The target is the IIA component of the cellobiose-specific phosphotransferase system (PTS) of Malacoplasma iowae. Its site is a mostly helical surface beside the N-terminus, mixing hydrophobic side chains with polar and charged ones.

Target sequence: MSFTYEKLAEVAFQIITFTGEAKSFAMLAIYAAKDKKFEEAKENIKKANENINKASEQHFDLIQKEASGETINVPLILMHAEDQLLSTQTLILMAEEMIDLHKKLAEK

The starting design is a 78-residue minibinder: GVLTPAGAALLAPLLAEVEDVADILLYAPADGEIDPEDIEDLIERFIPVAVSRFEDPEERREAYQMLRRRFRRVLRRR

Co-folded model of the target and the binder:
């Protein structure tokens, strides 16, 4: 296993872990909003975003630090991690819309 | 198991990732990125990272074993 692949795979594993946790908080936010627990829903969205921010930090800083300025061949596992990052950001946006919908329903 | 409902919710997306992660690692030898014998080492590096978010040691240990069993099952199916 090459040094570069091993380091990039470890970054990918961290991103996958943080995005997985963010997905959990996004779903919990929707469930809280369904129960009319809107402060809990807001807090869960905050935690989802915090995990996305941590995933994004792992991606950029570590890759540049380890690459030493050379052109980097991005391994497939890191491409997968980036796909998870983007899909989770979309899930969070949808969760926020679901919270707003449930707030409007509770006002009727 | 010893998992709380909150712990199970935290573990669920990680269990869902096992198929994709395993499939990608199984391609890496054909891509020339790693040697085939390194796949198990990478998985054993992934699992501690994945379960590091569990604060309770008993839940962490159970989550570790559940992820490891899922990886072994997926790798046997190739």

All structures and binding outcomes here are computed predictions, not laboratory measurements. Binder helix 1 runs from target S24 past I16 to L76, I77 and H80. The following loop meets target M1 and Y5, and helix 2 follows the target from M1 to E21. Each round alters the best design so far, called the parent, and is compared with it. Residues belong to the binder unless identified as the target's.

Round 1 makes the substitution P5->R, which ranks far lower than the parent. P5, early in helix 1, has no stable contact with the target, yet the variant cannot be placed reliably. The contacts do not explain this loss.

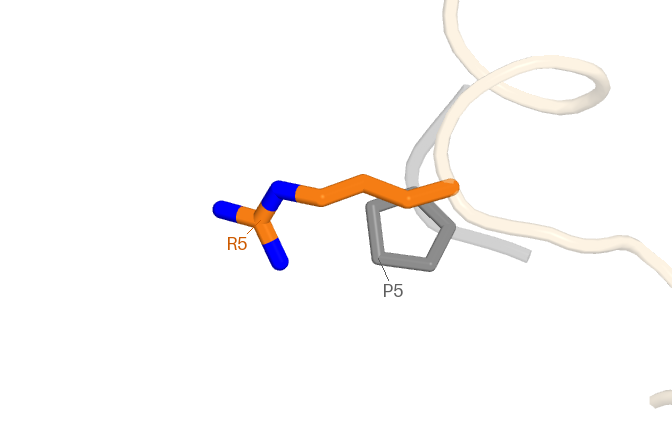
P5->R, with the old side chain gray and the new one orange; target residues, blue in close-ups, are too distant to appear here. Only one of the repeated predictions is pictured each time, with dashes for its possible hydrogen bonds; only those that persist from model to model count as bonds in the text.

In round 2, E17->D with R53->H lowers predicted affinity. In the parent, E17 of helix 1 lies against target I16 and Q84 and hydrogen-bonds to target H80. R53 of helix 2 touches target F18 and forms a salt bridge with target E21. The variant's placement is uncertain, and either substitution could be responsible.

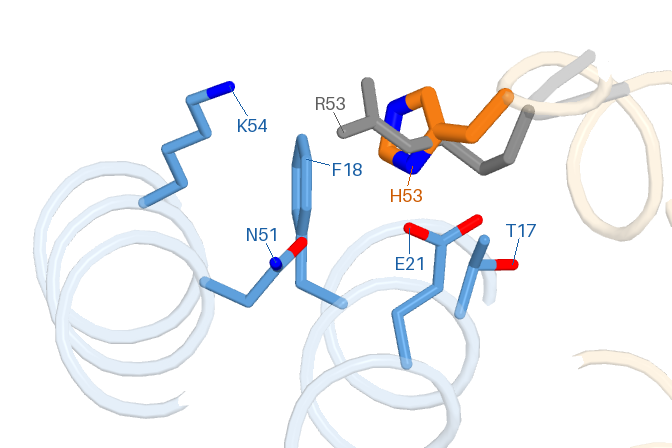
R53->H beside target T17, F18, E21 and K54.

Round 3 tests E17->S alone, and it ranks much worse. No dependable binding geometry emerges. Serine is uncharged and probably too short to reproduce glutamate's contacts with target I16, H80 and Q84.

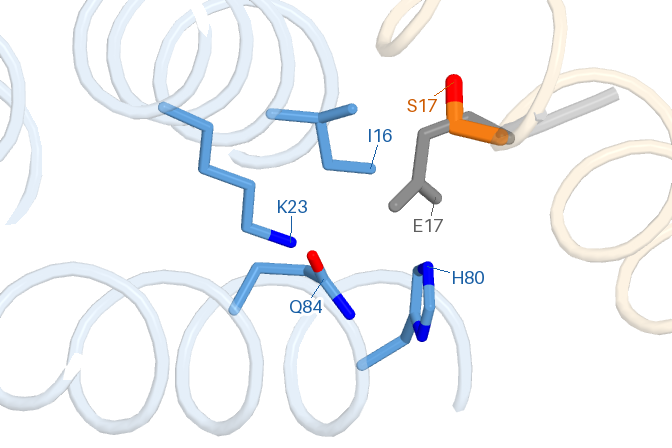
E17->S with target I16, K23, H80 and Q84.

S52->G, in round 4, is predicted to diminish binding. S52 makes no persistent target contact, and the variant's interface is unresolved. Glycine's flexibility may destabilize helix 2, but the contacts offer no explanation.

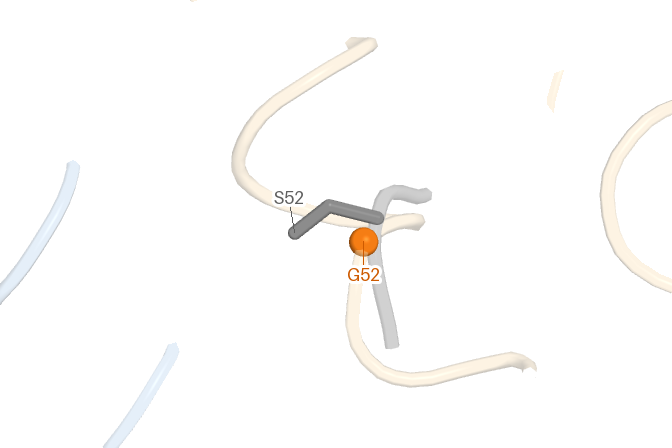
S52->G, with no target residue near enough to draw.

Round 5 combines A9->V with R45->K and ranks higher. In helix 1, V9 keeps the backbone hydrogen bond to target S24 and adds packing against target S24 and L28. In helix 2, K45 retains the salt bridge to target E6 but lacks arginine's bridge to target E10. The added nonpolar contact is a plausible source of the gain, although neither substitution is isolated. Both pass into the new parent.

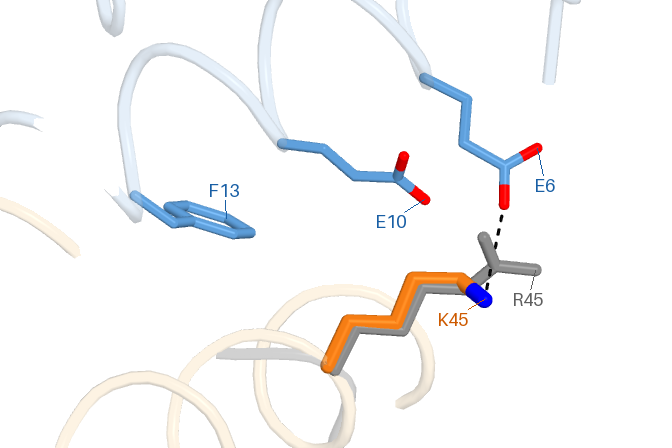
R45->K near target E6, E10 and F13.

With I24->V and E33->H in round 6, predicted affinity is far lower. I24 of helix 1 sits against target L76, I77 and H80, while loop residue E33 rests on target Y5. The variant has no reliable bound model. The smaller valine may underfill the hydrophobic patch, though the loop change could also contribute.

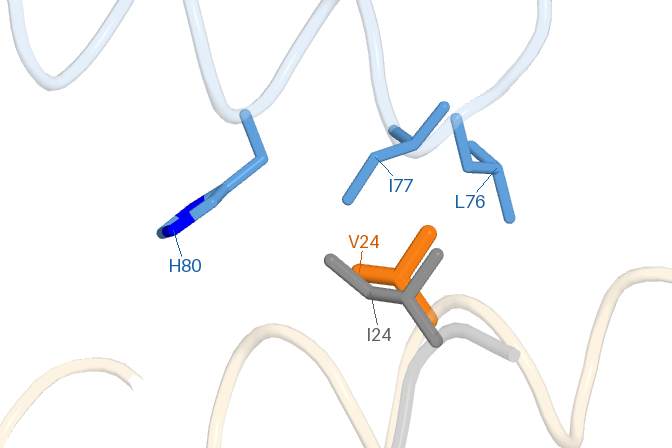
I24->V with target L76, I77 and H80.

Round 7 pairs E33->S with R53->Y, leaving the ranking essentially unchanged. S33 still touches target Y5, and Y53 preserves arginine's packing against target T17 and E21. The salt bridge to target E21 disappears, but so does a positive charge close to target K54, and these effects may cancel. The parent is retained.

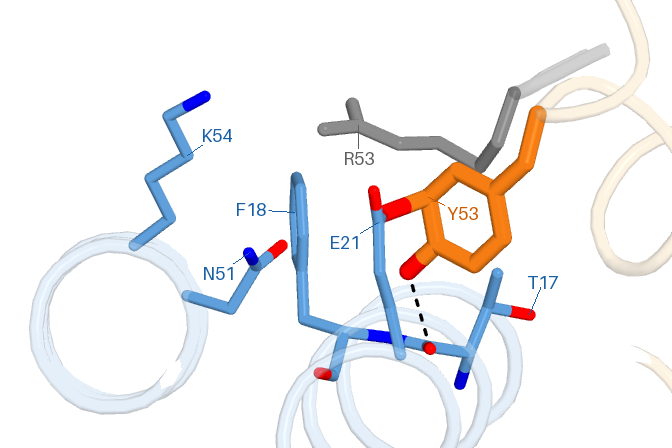
R53->Y beside target T17, F18, E21 and K54.

In round 8, A50->L with R53->N ranks far worse. A50 of helix 2 only grazes target T17, and the variant cannot be positioned with confidence. Leucine may crowd that spot, or asparagine may be too short for the packing that both arginine and tyrosine provide.

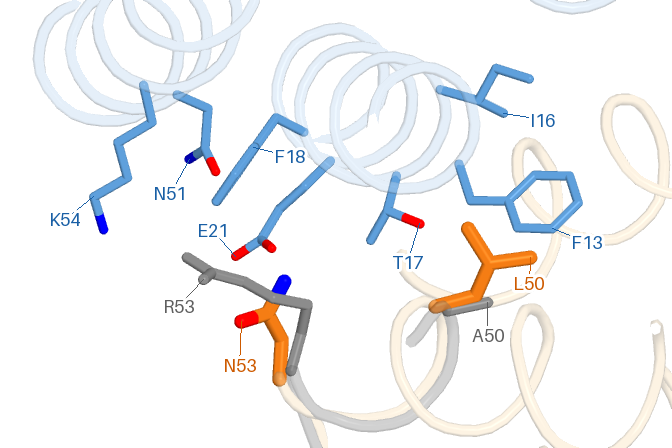
R53->N and A50->L overlaid on the parent's pose, with target F13, I16, T17, F18 and E21.

Round 9 introduces L14->N and K45->L, and the pair ranks lower. In the parent, L14 of helix 1 brushes target T17 and K45 pairs with target E6. The new contacts are uncertain, but leucine cannot form a salt bridge and asparagine suits helices poorly, so either could matter.

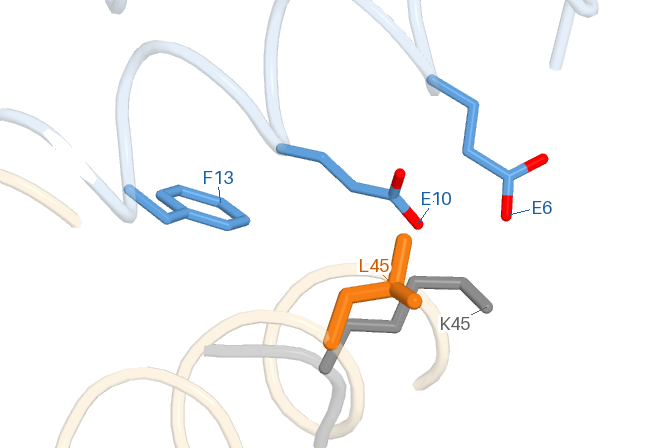
K45->L near target E6, E10 and F13.

F46->W, in round 10, is predicted to diminish binding sharply. F46 projects from helix 2 onto the hydrophobic pair of target F13 and I16. No credible complex is obtained with tryptophan, suggesting that its larger ring system does not fit there.

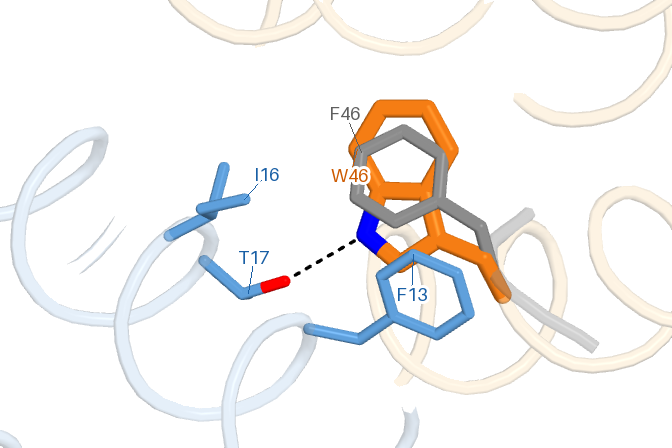
F46->W with target F13, I16 and T17.

Round 11 makes L10->E, and predicted affinity is much lower. L10 of helix 1 lies against target E21. Although the variant's orientation is unresolved, repulsion between two neighboring glutamates is a likely cause.

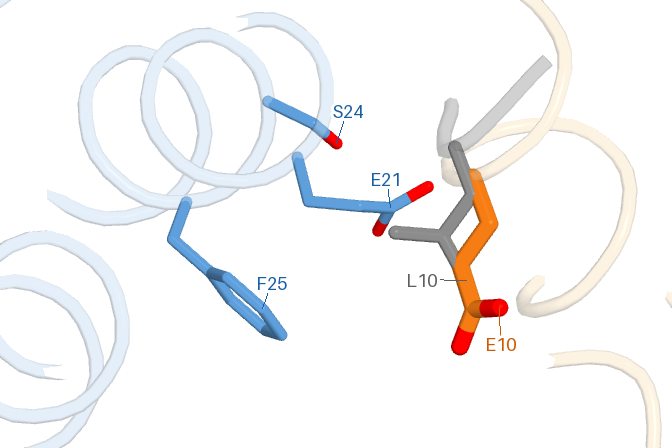
L10->E beside target E21, S24 and F25.

In round 12, P13->V with V49->M is predicted to boost binding greatly. V13 keeps proline's contact with target G20 and adds target K23. On helix 2, M49 keeps valine's contacts with target F13 and Q14 and extends to target T17. Elsewhere, A6 meets target L28, and L10 packs against target S24 and takes over the backbone hydrogen bond from V9. E17 loses its hydrogen bond to target H80 and its contact with target Q84. Removing proline may regularize helix 1, while the longer methionine may cover more surface, but their effects cannot be separated. Both are carried forward.

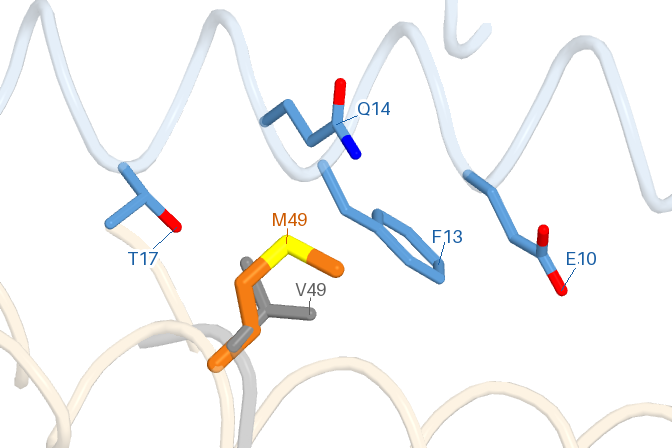
V49->M with target E10, F13, Q14 and T17.

Round 13 tests F46->H, which ranks worse. Histidine still touches target F13 but loses target I16. Among other shifts, E17 leaves target I16 and forms a salt bridge with target K23, and V21 loses target I77. A smaller, more polar ring seems to cover this hydrophobic patch less well than phenylalanine.

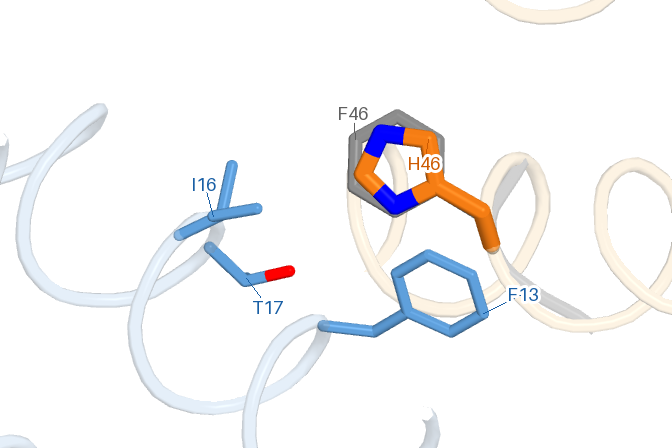
F46->H near target F13, I16 and T17.

With V21->L in round 14, predicted affinity is higher. Valine at this helix 1 position reaches only target I77, whereas leucine spans target I16 and I77, probably filling the nonpolar space between them. E17 also regains its hydrogen bond to target H80, while giving up one to the backbone of target G20. This variant becomes the parent.

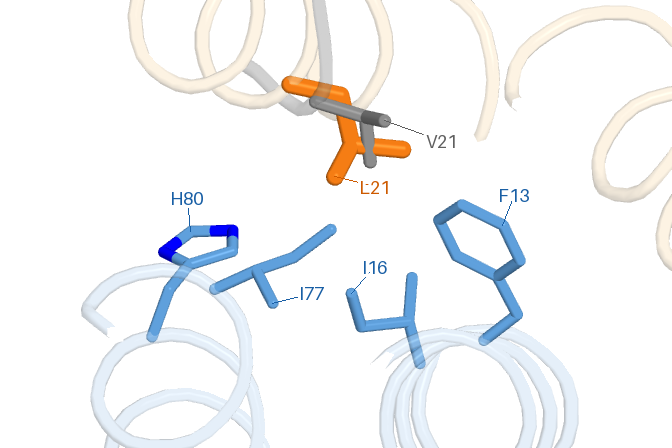
V21->L among target F13, I16, I77 and H80.

Round 15 combines E17->D with A28->W and ranks far lower. D17 keeps contact with target I16 but neither packs against nor hydrogen-bonds to target H80. Late in helix 1, where alanine only skims target Y5, W28 contacts target Y5, P75 and L76. Both variants containing D17 fare poorly, consistent with a need for glutamate's length, but neither isolates it, and tryptophan's bulk may carry its own cost.

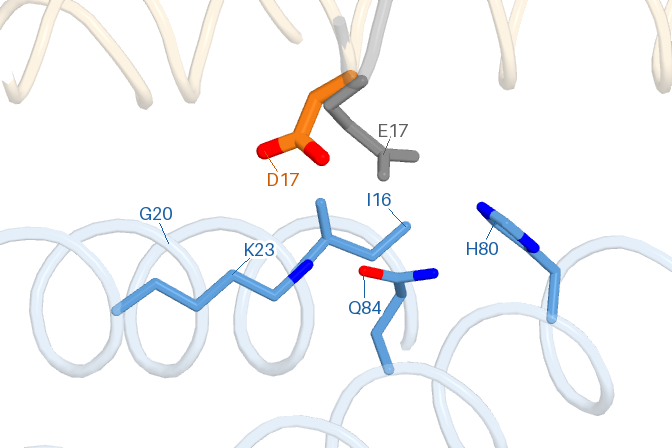
E17->D with target I16, G20, K23, H80 and Q84.

V9->G and F46->L, in round 16, rank much worse. G9 gives up valine's packing against target S24 and L28, remaining only marginally in touch with the serine. L46 keeps target F13 but exchanges target I16 for E10, and L42 loses target F13. Poorer packing on either helix, or glycine's flexibility, could account for the drop.

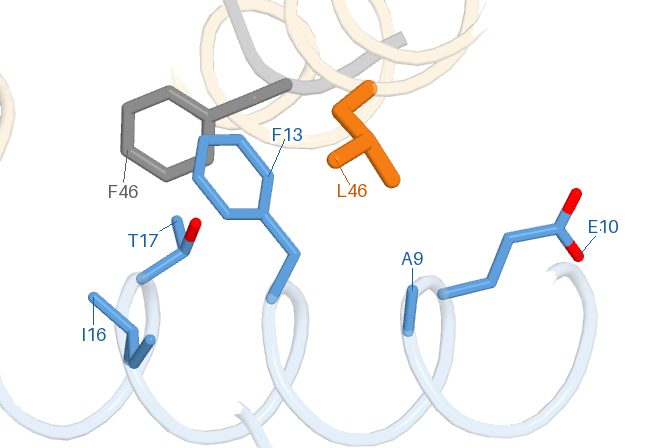
F46->L beside target A9, E10, F13, I16 and T17.

Round 17 pairs E33->H with L42->V, and predicted affinity is lower. In this parent, E33 rests on target Y5 and shares a backbone hydrogen bond with target S2, whereas H33 holds no lasting contact. L42 of helix 2 packs against target M1 and F13, but V42 scarcely reaches the phenylalanine. Both substitutions may loosen the modelled hold near the target's N-terminus.

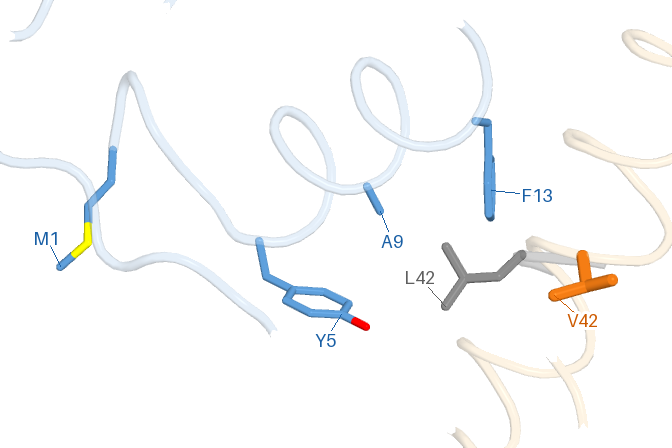
L42->V with target M1, Y5, A9 and F13.

The best design overall comes from round 14 and carries A9->V, P13->V, V21->L, R45->K and V49->M. It ranks far higher than the starting design, and its interface is predicted with confidence.

Final sequence: GVLTPAGAVLLAVLLAEVEDLADILLYAPADGEIDPEDIEDLIEKFIPMAVSRFEDPEERREAYQMLRRRFRRVLRRR

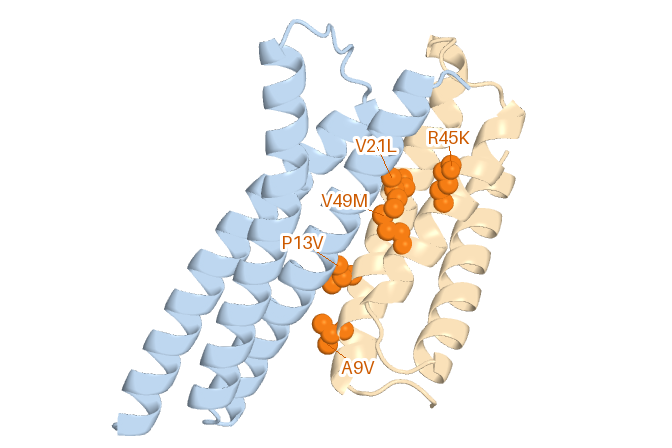
The final complex, with the target pale blue, the binder pale orange and side chains that differ from the start as orange spheres.

For this target, the predictions favor closely fitted hydrophobic side chains across target F13, I16, L76 and I77. Phenylalanine is preferred at binder position 46 over tryptophan or histidine, and leucine at 21 over valine. Paired substitutions give less direct support for I24 and L42 around this core, M49 over target F13, Q14 and T17, and V9 and V13 along the target stretch from G20 to L28.

Among polar positions, the predictions favor glutamate at 17, long enough to reach target H80, and probably a positive side chain at 45 beside target E6 and E10. Position 53 appears to need enough size to reach target T17 and E21 more than it needs a charge. They disfavor an acid at 10 facing target E21, glycine at the helical positions tested, and shortened side chains over the hydrophobic core.